The target is a DUF4440 domain-containing protein from Tsukamurella.

Target sequence: MADNAFDREFPEILGDGAPADRAAIIEFVAEVLEAQRIGSVPRVRTLFRDDAVWTTAHGRRLHGRAAIDGFLARTVRGSMQRGGAQYRVERILFVRPDVAAVSVRVRALGSDGAPLPGAPDSAPLYVLSKDDGAWRIVAAQSTAVFDDPAARQSRAG

Starting binder: SSYLFESELPPEEREFNRRLDEDFDRLERELKEAEAALAAKGGNSAALKQKIALLNAEISLHYPI

The two are predicted to dock like this:
């Protein structure tokens, strides 16, 4: 399995969250990666609660699972990971014991598994709620990260 | 709670989404063209390989959570 695809460095934990919930959230993000890597619309759909909202990195707003389903159905080809991506959970903020804001870093990888020069990172935020023992996305904000232009130039050169 | 389908959105938001769809379609066309150009060179172009990788990374901003 792609160990370099999911970086398991332990995230910063803020607020009162049970150890089992910290672990479950980390595994939830691993499932986000895997469901998208294989392009499984059903597995991606099950990540969202029925009333979830998702704002994509370009600002498209999707309200509710029906809208998300329609978008995912259109994008089956596009929901597959093209090339590689490395995910890491950077922070879990427990707003409540059963509600967490999860900061994720996503890095584009080249075909050799090394970081892809010139490609921006993503830093999505997932707001998860635990309902009936299962964590689900209630809000997702996808976010593109742009480096300092001087640093990008140095990397490209 | 309410669900928003494309037909229920304000006209400005529908136009915004349409422009995003056009940008995605452009990126897909550019990717296909670059892949064809690389194939025509027998896979022997570092510049085209780099272009394809960056196009894939940009396309991958549209859909992942």

All structures and binding effects here are computed predictions that await experimental testing.

## Mutant 1

Problem: Binder Tyr3 touches target Asp50 and Gly64, Phe5 touches target Ala66, and Leu61 touches target His58 and Ala144. What is the likely effect of tyrosine 3 to phenylalanine, phenylalanine 5 to arginine, glutamine 50 to lysine and leucine 61 to phenylalanine?

Solution: Likely a loss in binding. Phe3 loses the hydrogen bond to target Asp50, Arg5 finds no partner, and Phe61 shifts to target Pro120. Any could contribute. The starting design remains the baseline, which changes only when a mutant beats it.

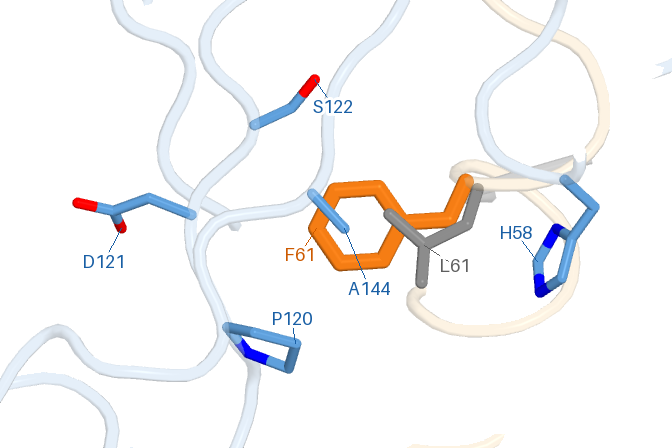
Leucine 61 to phenylalanine near target His58, Pro120 and Ala144, with the old side chain gray, the new orange and the target blue. Only one of the repeated predictions is pictured each time, with dashes for its possible hydrogen bonds; the discussion ignores those that don't recur across predictions.

## Mutant 2

Problem: Binder Ser60 grazes target Arg82, His62 meets target His58, and Tyr63 meets target Phe71 and Thr75. Do serine 60 to aspartate, histidine 62 to phenylalanine, tyrosine 63 to proline and phenylalanine 5 to glutamate sacrifice predicted binding strength?

Solution: No, predicted strength improves, and this becomes the baseline. Asp60 forms salt bridges with target Arg77 and Arg82, Phe62 adds target Phe71 and Thr75, and Pro63 meets target Thr75, Val76 and Met80. Glu5 releases target Ala66. Charge pairing and nonpolar packing may both help.

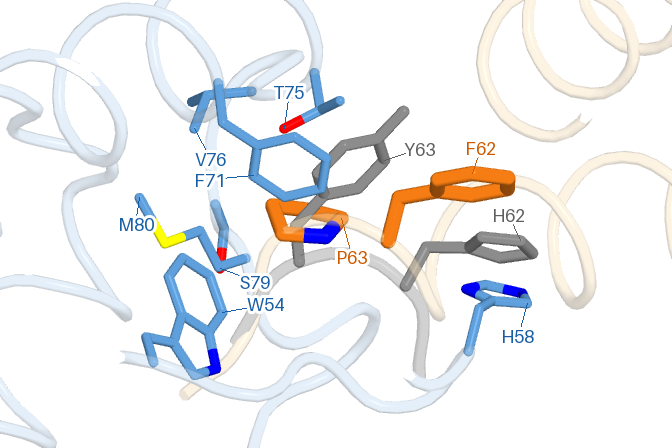
Tyrosine 63 to proline and histidine 62 to phenylalanine near target His58, Phe71 and Thr75.

## Mutant 3

Problem: In the binder's first helix, Glu13 grazes target Arg61 and His63. Would glutamate 13 to aspartate be worth keeping?

Solution: No, predicted binding declines sharply. The shorter Asp13 has no steady partner, and packing against target His63, Phe71 and Met80 lapses elsewhere. The contacts hardly explain so large a drop.

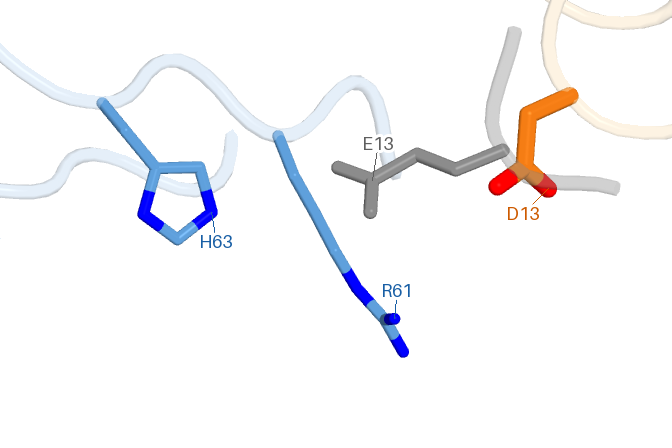
Glutamate 13 to aspartate near target Arg61 and His63.

## Mutant 4

Problem: In the binder's tail, Pro64 touches target Met80, and its backbone hydrogen-bonds to target Ser142. Would proline 64 to threonine disrupt binding?

Solution: No, it enhances predicted binding and joins the baseline. Thr64 keeps the bond but leaves Met80, while binder Ala53 and Leu54 gain packing against target Leu116. Removing proline's rigid ring may let the binder settle better.

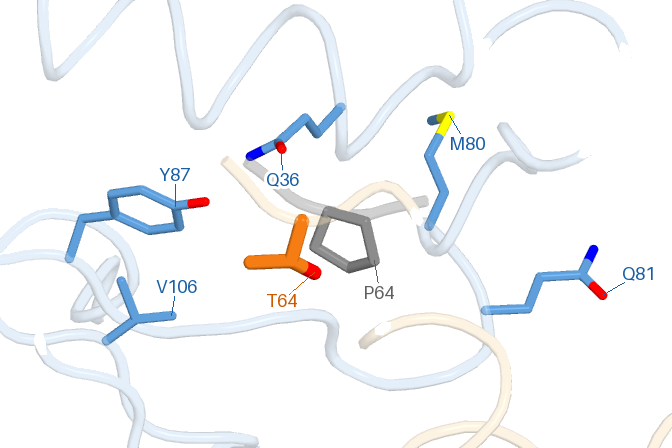
Proline 64 to threonine near target Met80 and Tyr87.

## Mutant 5

Problem: Binder Phe24 and Pro63 touch target Thr75, while Ala53 and Leu54 touch target Leu116. Would phenylalanine 24 to arginine, alanine 53 to glycine, leucine 54 to phenylalanine and proline 63 to isoleucine compromise the hold?

Solution: Unlikely; the predicted hold is about the same, and the baseline stands. Phe54 keeps leucine's partners, and Ile63 moves to target Met80. Arg24 hydrogen-bonds to Thr75 but nears the target's positive Arg77 and Arg82, so gains and costs may cancel.

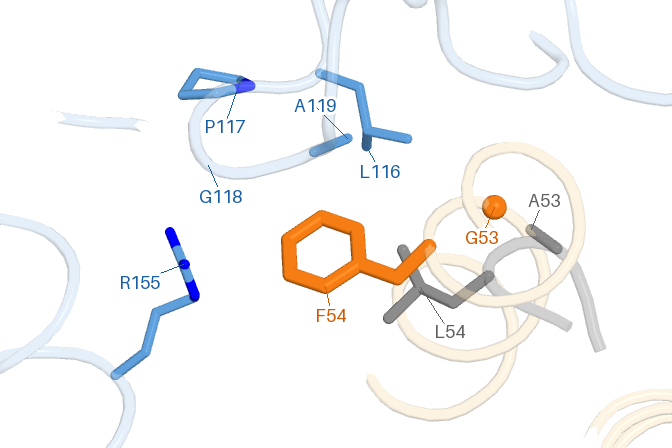
Leucine 54 to phenylalanine and alanine 53 to glycine near target Leu116 and Ala119.

## Mutant 6

Problem: Binder Leu20 touches target His58 and Arg60, and Asp25 pairs with target Arg74. What is the likely effect of glutamate 13 to aspartate, leucine 20 to isoleucine, aspartate 25 to glycine and alanine 53 to leucine?

Solution: A predicted loss. Ile20 and Leu53 keep their partners, but Gly25 forfeits the salt bridge and may loosen the helix. Asp13, harmful alone, is also suspect.

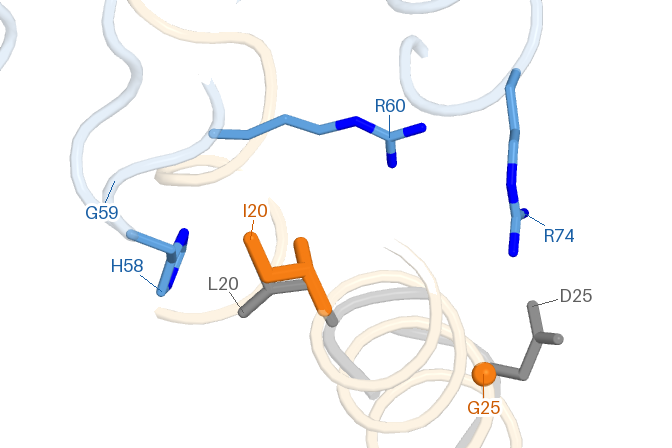
Leucine 20 to isoleucine and aspartate 25 to glycine near target Arg60 and Arg74.

## Mutant 7

Problem: Binder Asn17 hydrogen-bonds to target Arg60, Pro63 touches target Thr75 and Val76, and Ile65 nestles among target Phe48, Trp54 and Tyr126. Do asparagine 17 to tryptophan, proline 63 to glycine and isoleucine 65 to leucine sacrifice predicted strength?

Solution: Yes, much predicted strength is sacrificed. Leu65 stays in the pocket, but Trp17 disengages and Gly63 only skims the target. Lost packing and a floppier tail may contribute.

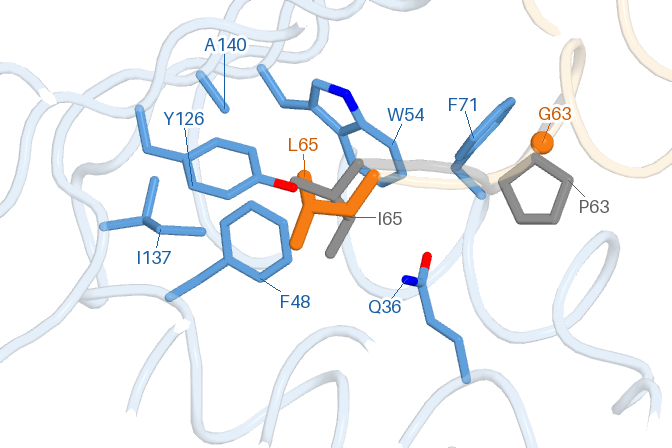
Isoleucine 65 to leucine and proline 63 to glycine near target Trp54, Phe71 and Tyr126.

## Mutant 8

Problem: Binder Glu8 and Asp23 lack steady partners, and Thr64 bonds to target Ser142 through its backbone. Would glutamate 8 to glycine, aspartate 23 to glutamate and threonine 64 to arginine be worth keeping?

Solution: Yes, predicted binding improves, and all three enter the baseline. Arg64 adds packing against target Val106 and hydrogen bonds to target Ser122 and the Pro120 backbone. Its long stem and polar tip plausibly suit this mixed surface, though its effect is not isolated.

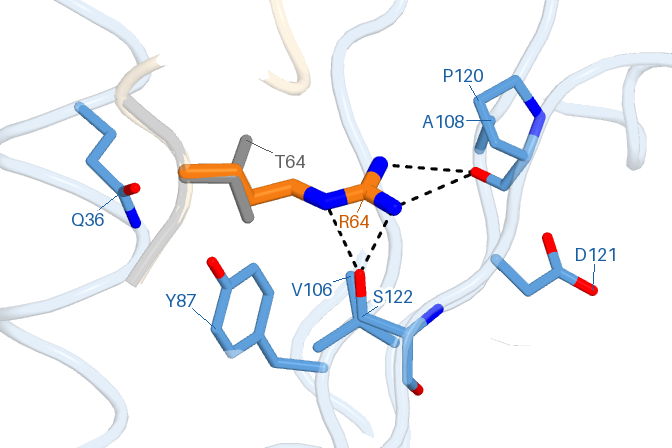
Threonine 64 to arginine near target Val106, Pro120 and Ser122.

## Mutant 9

Problem: Binder Phe62 rests on target His58, and Ile65 occupies the aromatic pocket. Would glutamate 13 to tyrosine, phenylalanine 62 to glycine and isoleucine 65 to glutamate disrupt binding?

Solution: Yes, predicted binding is severely disrupted. Tyr13 meets target Arg61, but Gly62 makes only glancing contact and Glu65 loses target Phe48 and Gln36. Removing a ring and burying a charge are probably both costly.

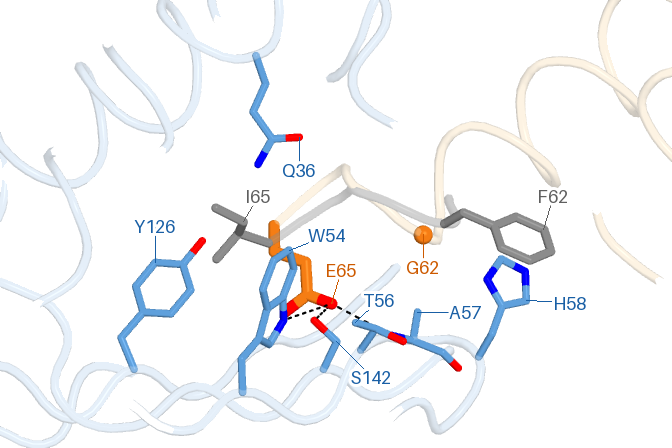
Isoleucine 65 to glutamate and phenylalanine 62 to glycine near target Trp54, His58 and Tyr126.

## Mutant 10

Problem: Binder Glu6, Ala53 and Phe62 contact target Arg60, Leu116 and His58, respectively. Would glutamate 6 to tryptophan, alanine 53 to tryptophan and phenylalanine 62 to leucine compromise the hold?

Solution: Yes, the modelled hold weakens greatly. Leu62 keeps His58 and Trp53 adds target Gly83, Gly110 and Ser111, but binder positions 6 and 60 lose salt bridges to target Arg60 and Arg82. Extra bulk apparently cannot compensate.

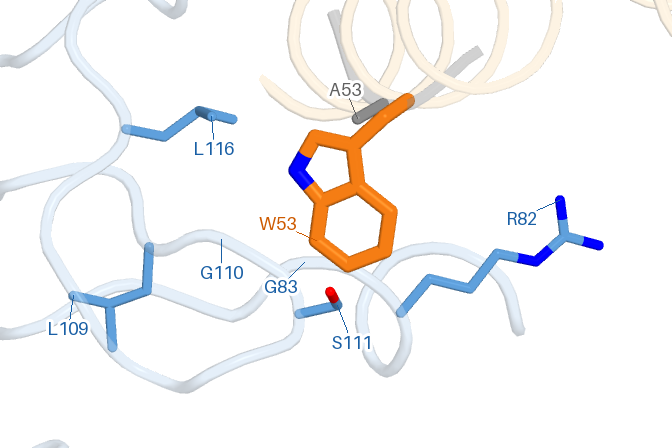
Alanine 53 to tryptophan near target Gly83, Ser111 and Leu116.

## Mutant 11

Problem: In the binder's second helix, Leu61 touches target Ala57, His58 and Pro120. What is the likely effect of leucine 61 to asparagine?

Solution: A loss is predicted. Polar Asn61 retains only His58, and binder Arg64 loses its side-chain contacts. Leucine's nonpolar packing may help position the tail.

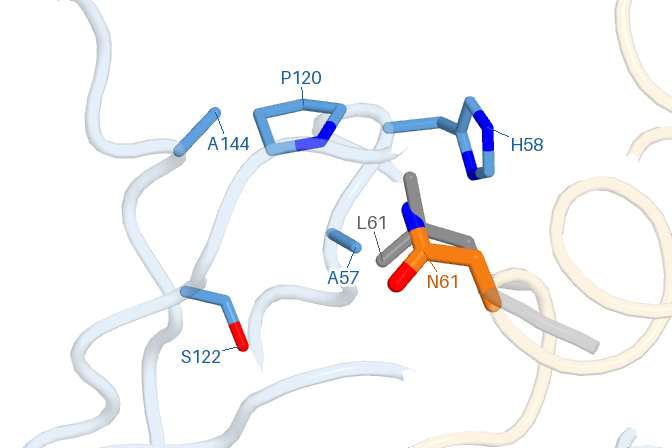
Leucine 61 to asparagine near target Ala57, His58 and Pro120.

## Mutant 12

Problem: Binder Leu61 and Phe62 share target His58. Do glutamate 13 to asparagine, leucine 61 to asparagine and phenylalanine 62 to valine sacrifice predicted strength?

Solution: Yes, computed strength falls steeply. Asn13 has no partner, Asn61 scarcely makes contact, and Val62 shifts to target Phe71 and Thr75. The loss exceeds that from Asn61 alone, suggesting that Asn13, Val62 or both add harm.

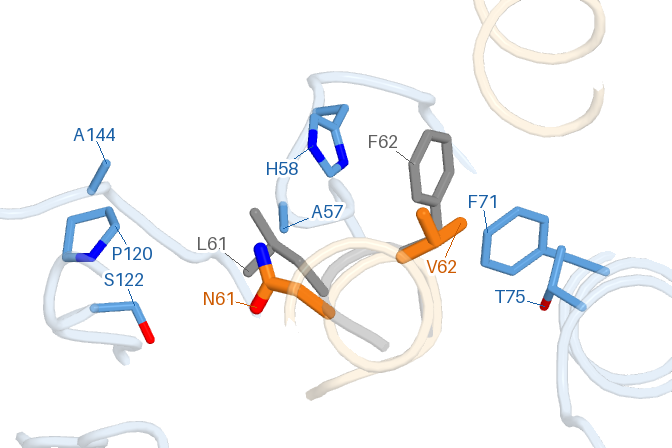
Phenylalanine 62 to valine and leucine 61 to asparagine near target His58 and Phe71.

## Mutant 13

Problem: Binder Asp60 pairs with target Arg77 and Arg82. Would aspartate 60 to threonine be worth keeping?

Solution: No, predicted binding declines. Neutral Thr60 loses both salt bridges, and binder Asn56 and Ile59 release Arg77. The negative charge seems to organize this patch.

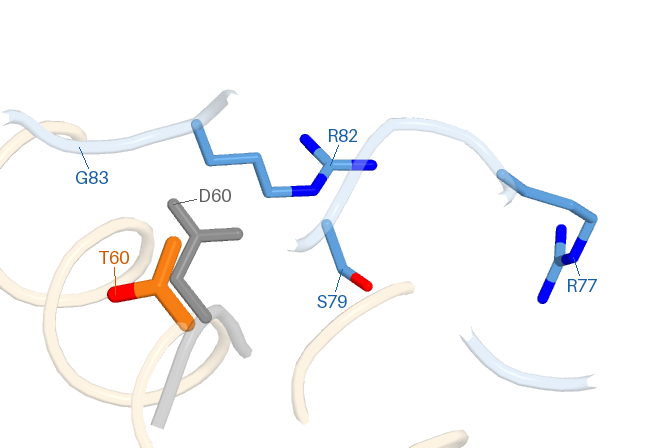
Aspartate 60 to threonine near target Arg77 and Arg82.

## Mutant 14

Problem: Binder Phe16 touches target Gly59, and Arg64 bonds to target Pro120 and Ser122. Would phenylalanine 16 to serine, phenylalanine 62 to methionine, arginine 64 to histidine and isoleucine 65 to leucine disrupt binding?

Solution: Yes, a large disruption is predicted. Met62 and Leu65 keep similar packing, but Ser16 disengages and His64 turns to target Gln36 and Met80, probably too short to make arginine's bonds.

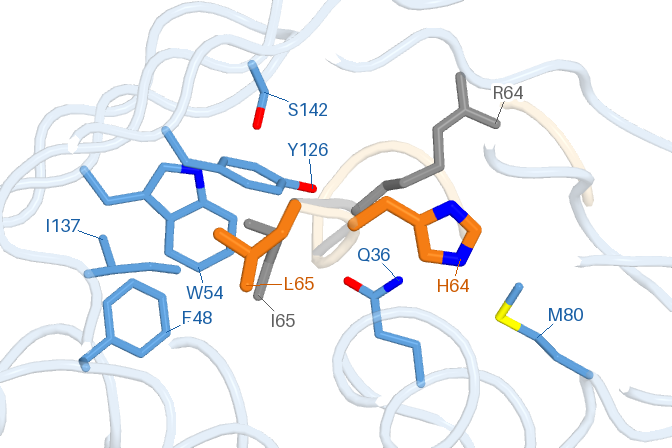
Isoleucine 65 to leucine and arginine 64 to histidine near target Gln36, Trp54 and Met80.

## Mutant 15

Problem: Binder Asn17, Leu54 and Arg64 touch target Arg60, Leu116 and Val106, respectively. Would asparagine 17 to glutamate, leucine 54 to methionine and arginine 64 to leucine compromise the hold?

Solution: Yes, the predicted hold weakens. Glu17 and Met54 preserve their contacts. Leu64 lies against target Tyr87 and Val106 but cannot form side-chain hydrogen bonds, a plausible cause.

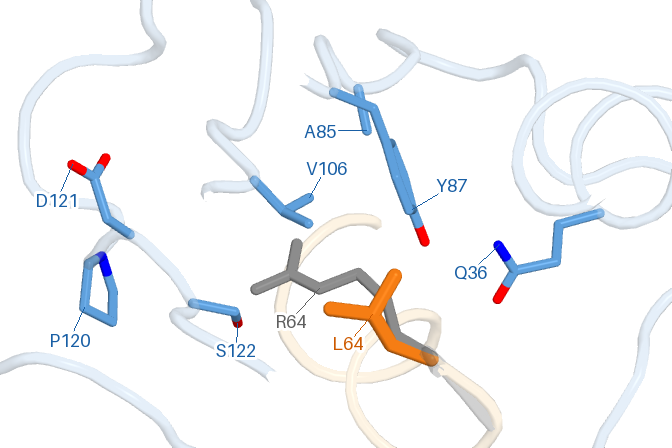
Arginine 64 to leucine near target Tyr87, Val106 and Ser122.

## Mutant 16

Problem: Binder Ile59 leans on target Arg77. What is the likely effect of isoleucine 59 to tyrosine?

Solution: Weaker binding is expected. Tyr59 still touches Arg77, but binder Asn56 loses its backbone bond to that arginine, perhaps because the larger ring displaces it.

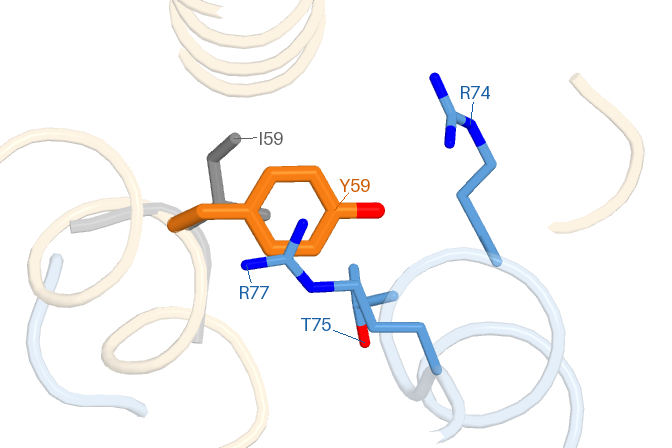
Isoleucine 59 to tyrosine near target Arg77.

## Mutant 17

Problem: Binder Asp60 pairs with target Arg77 and Arg82, and Arg64 bonds to target Pro120, Ser122 and Ser142. Do glutamate 13 to aspartate, aspartate 60 to asparagine, phenylalanine 62 to tyrosine and arginine 64 to tryptophan sacrifice predicted strength?

Solution: Yes, predicted strength drops sharply. Tyr62 keeps target His58, but Asn60 loses the salt bridges, and Trp64 trades hydrogen bonds for packing against target Gln36 and Ala85. These losses may compound the harm from Asp13.

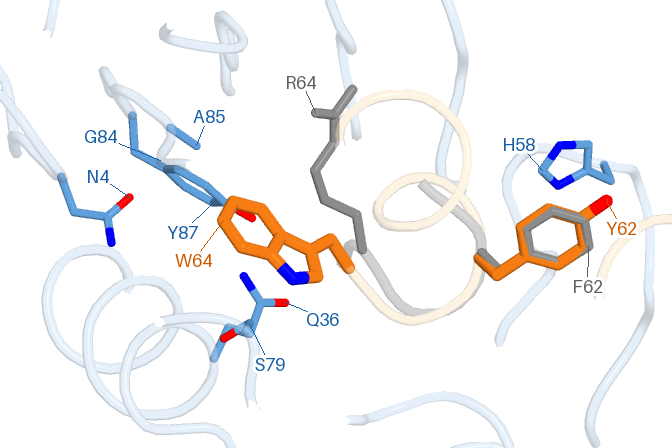
Arginine 64 to tryptophan and phenylalanine 62 to tyrosine near target Gln36, His58 and Ala85.

## Mutant 18

Problem: Binder Asp21 pairs with target Arg60 and Arg74, and Gln50 grazes target Leu116. Would aspartate 21 to tryptophan, glutamine 50 to valine, phenylalanine 62 to asparagine and isoleucine 65 to leucine be worth keeping?

Solution: No, predicted binding declines greatly. Val50 has no partner, and Leu65 stays in the pocket. Trp21 replaces salt bridges with packing, and Asn62 merely brushes target His58, both plausible costs.

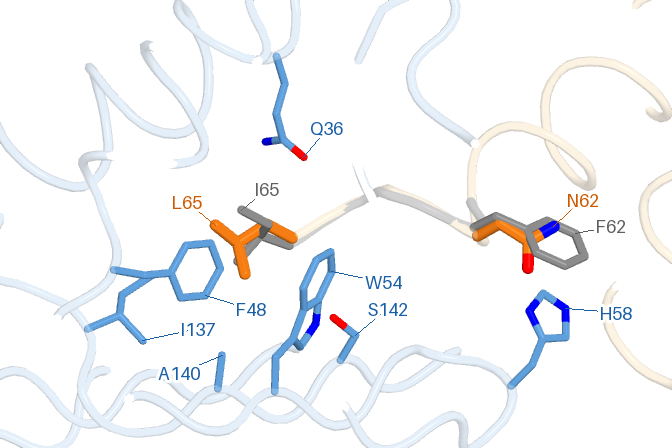
Isoleucine 65 to leucine and phenylalanine 62 to asparagine near target Trp54 and His58.

## What the predictions favor

Mutant 8, which carries forward the mutations of mutants 2 and 4, is the best design and is predicted to bind far better than the start.

Final binder: SSYLEESGLPPEEREFNRRLDEEFDRLERELKEAEAALAAKGGNSAALKQKIALLNAEIDLFPRI

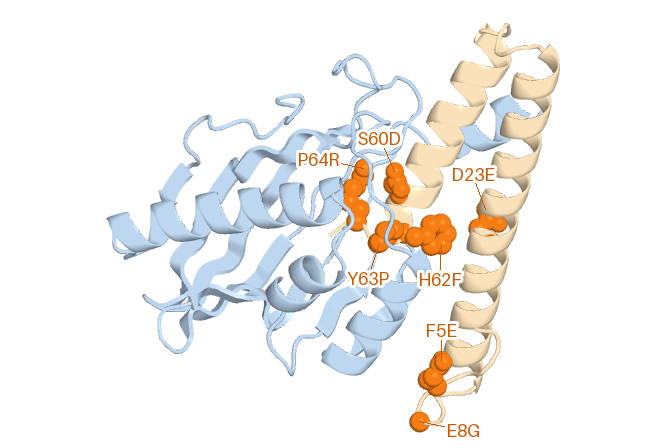
The final complex, with the target pale blue, the binder pale orange and changed side chains as orange spheres.

The predictions favor acidic binder residues facing the target's arginines: Asp60 for Arg77 and Arg82 and, less directly tested, Asp21 for Arg60 and Arg74. They favor nonpolar Leu61 and Phe62 against target His58, Ile59 beside target Arg77, and a long hydrogen-bond donor, arginine, at binder position 64. Binder Pro63 and Ile65 supply nonpolar packing, the latter in the target's aromatic pocket, although positions 62, 63 and 65 are never varied alone.

In the binder, the predictions argue against neutralizing Asp60, making Leu61 polar, enlarging Ile59 to tyrosine or shortening Glu13, whose importance remains unexplained. Mutants with several changes also caution against glycine at 62 or 63 and a charged side chain at 65.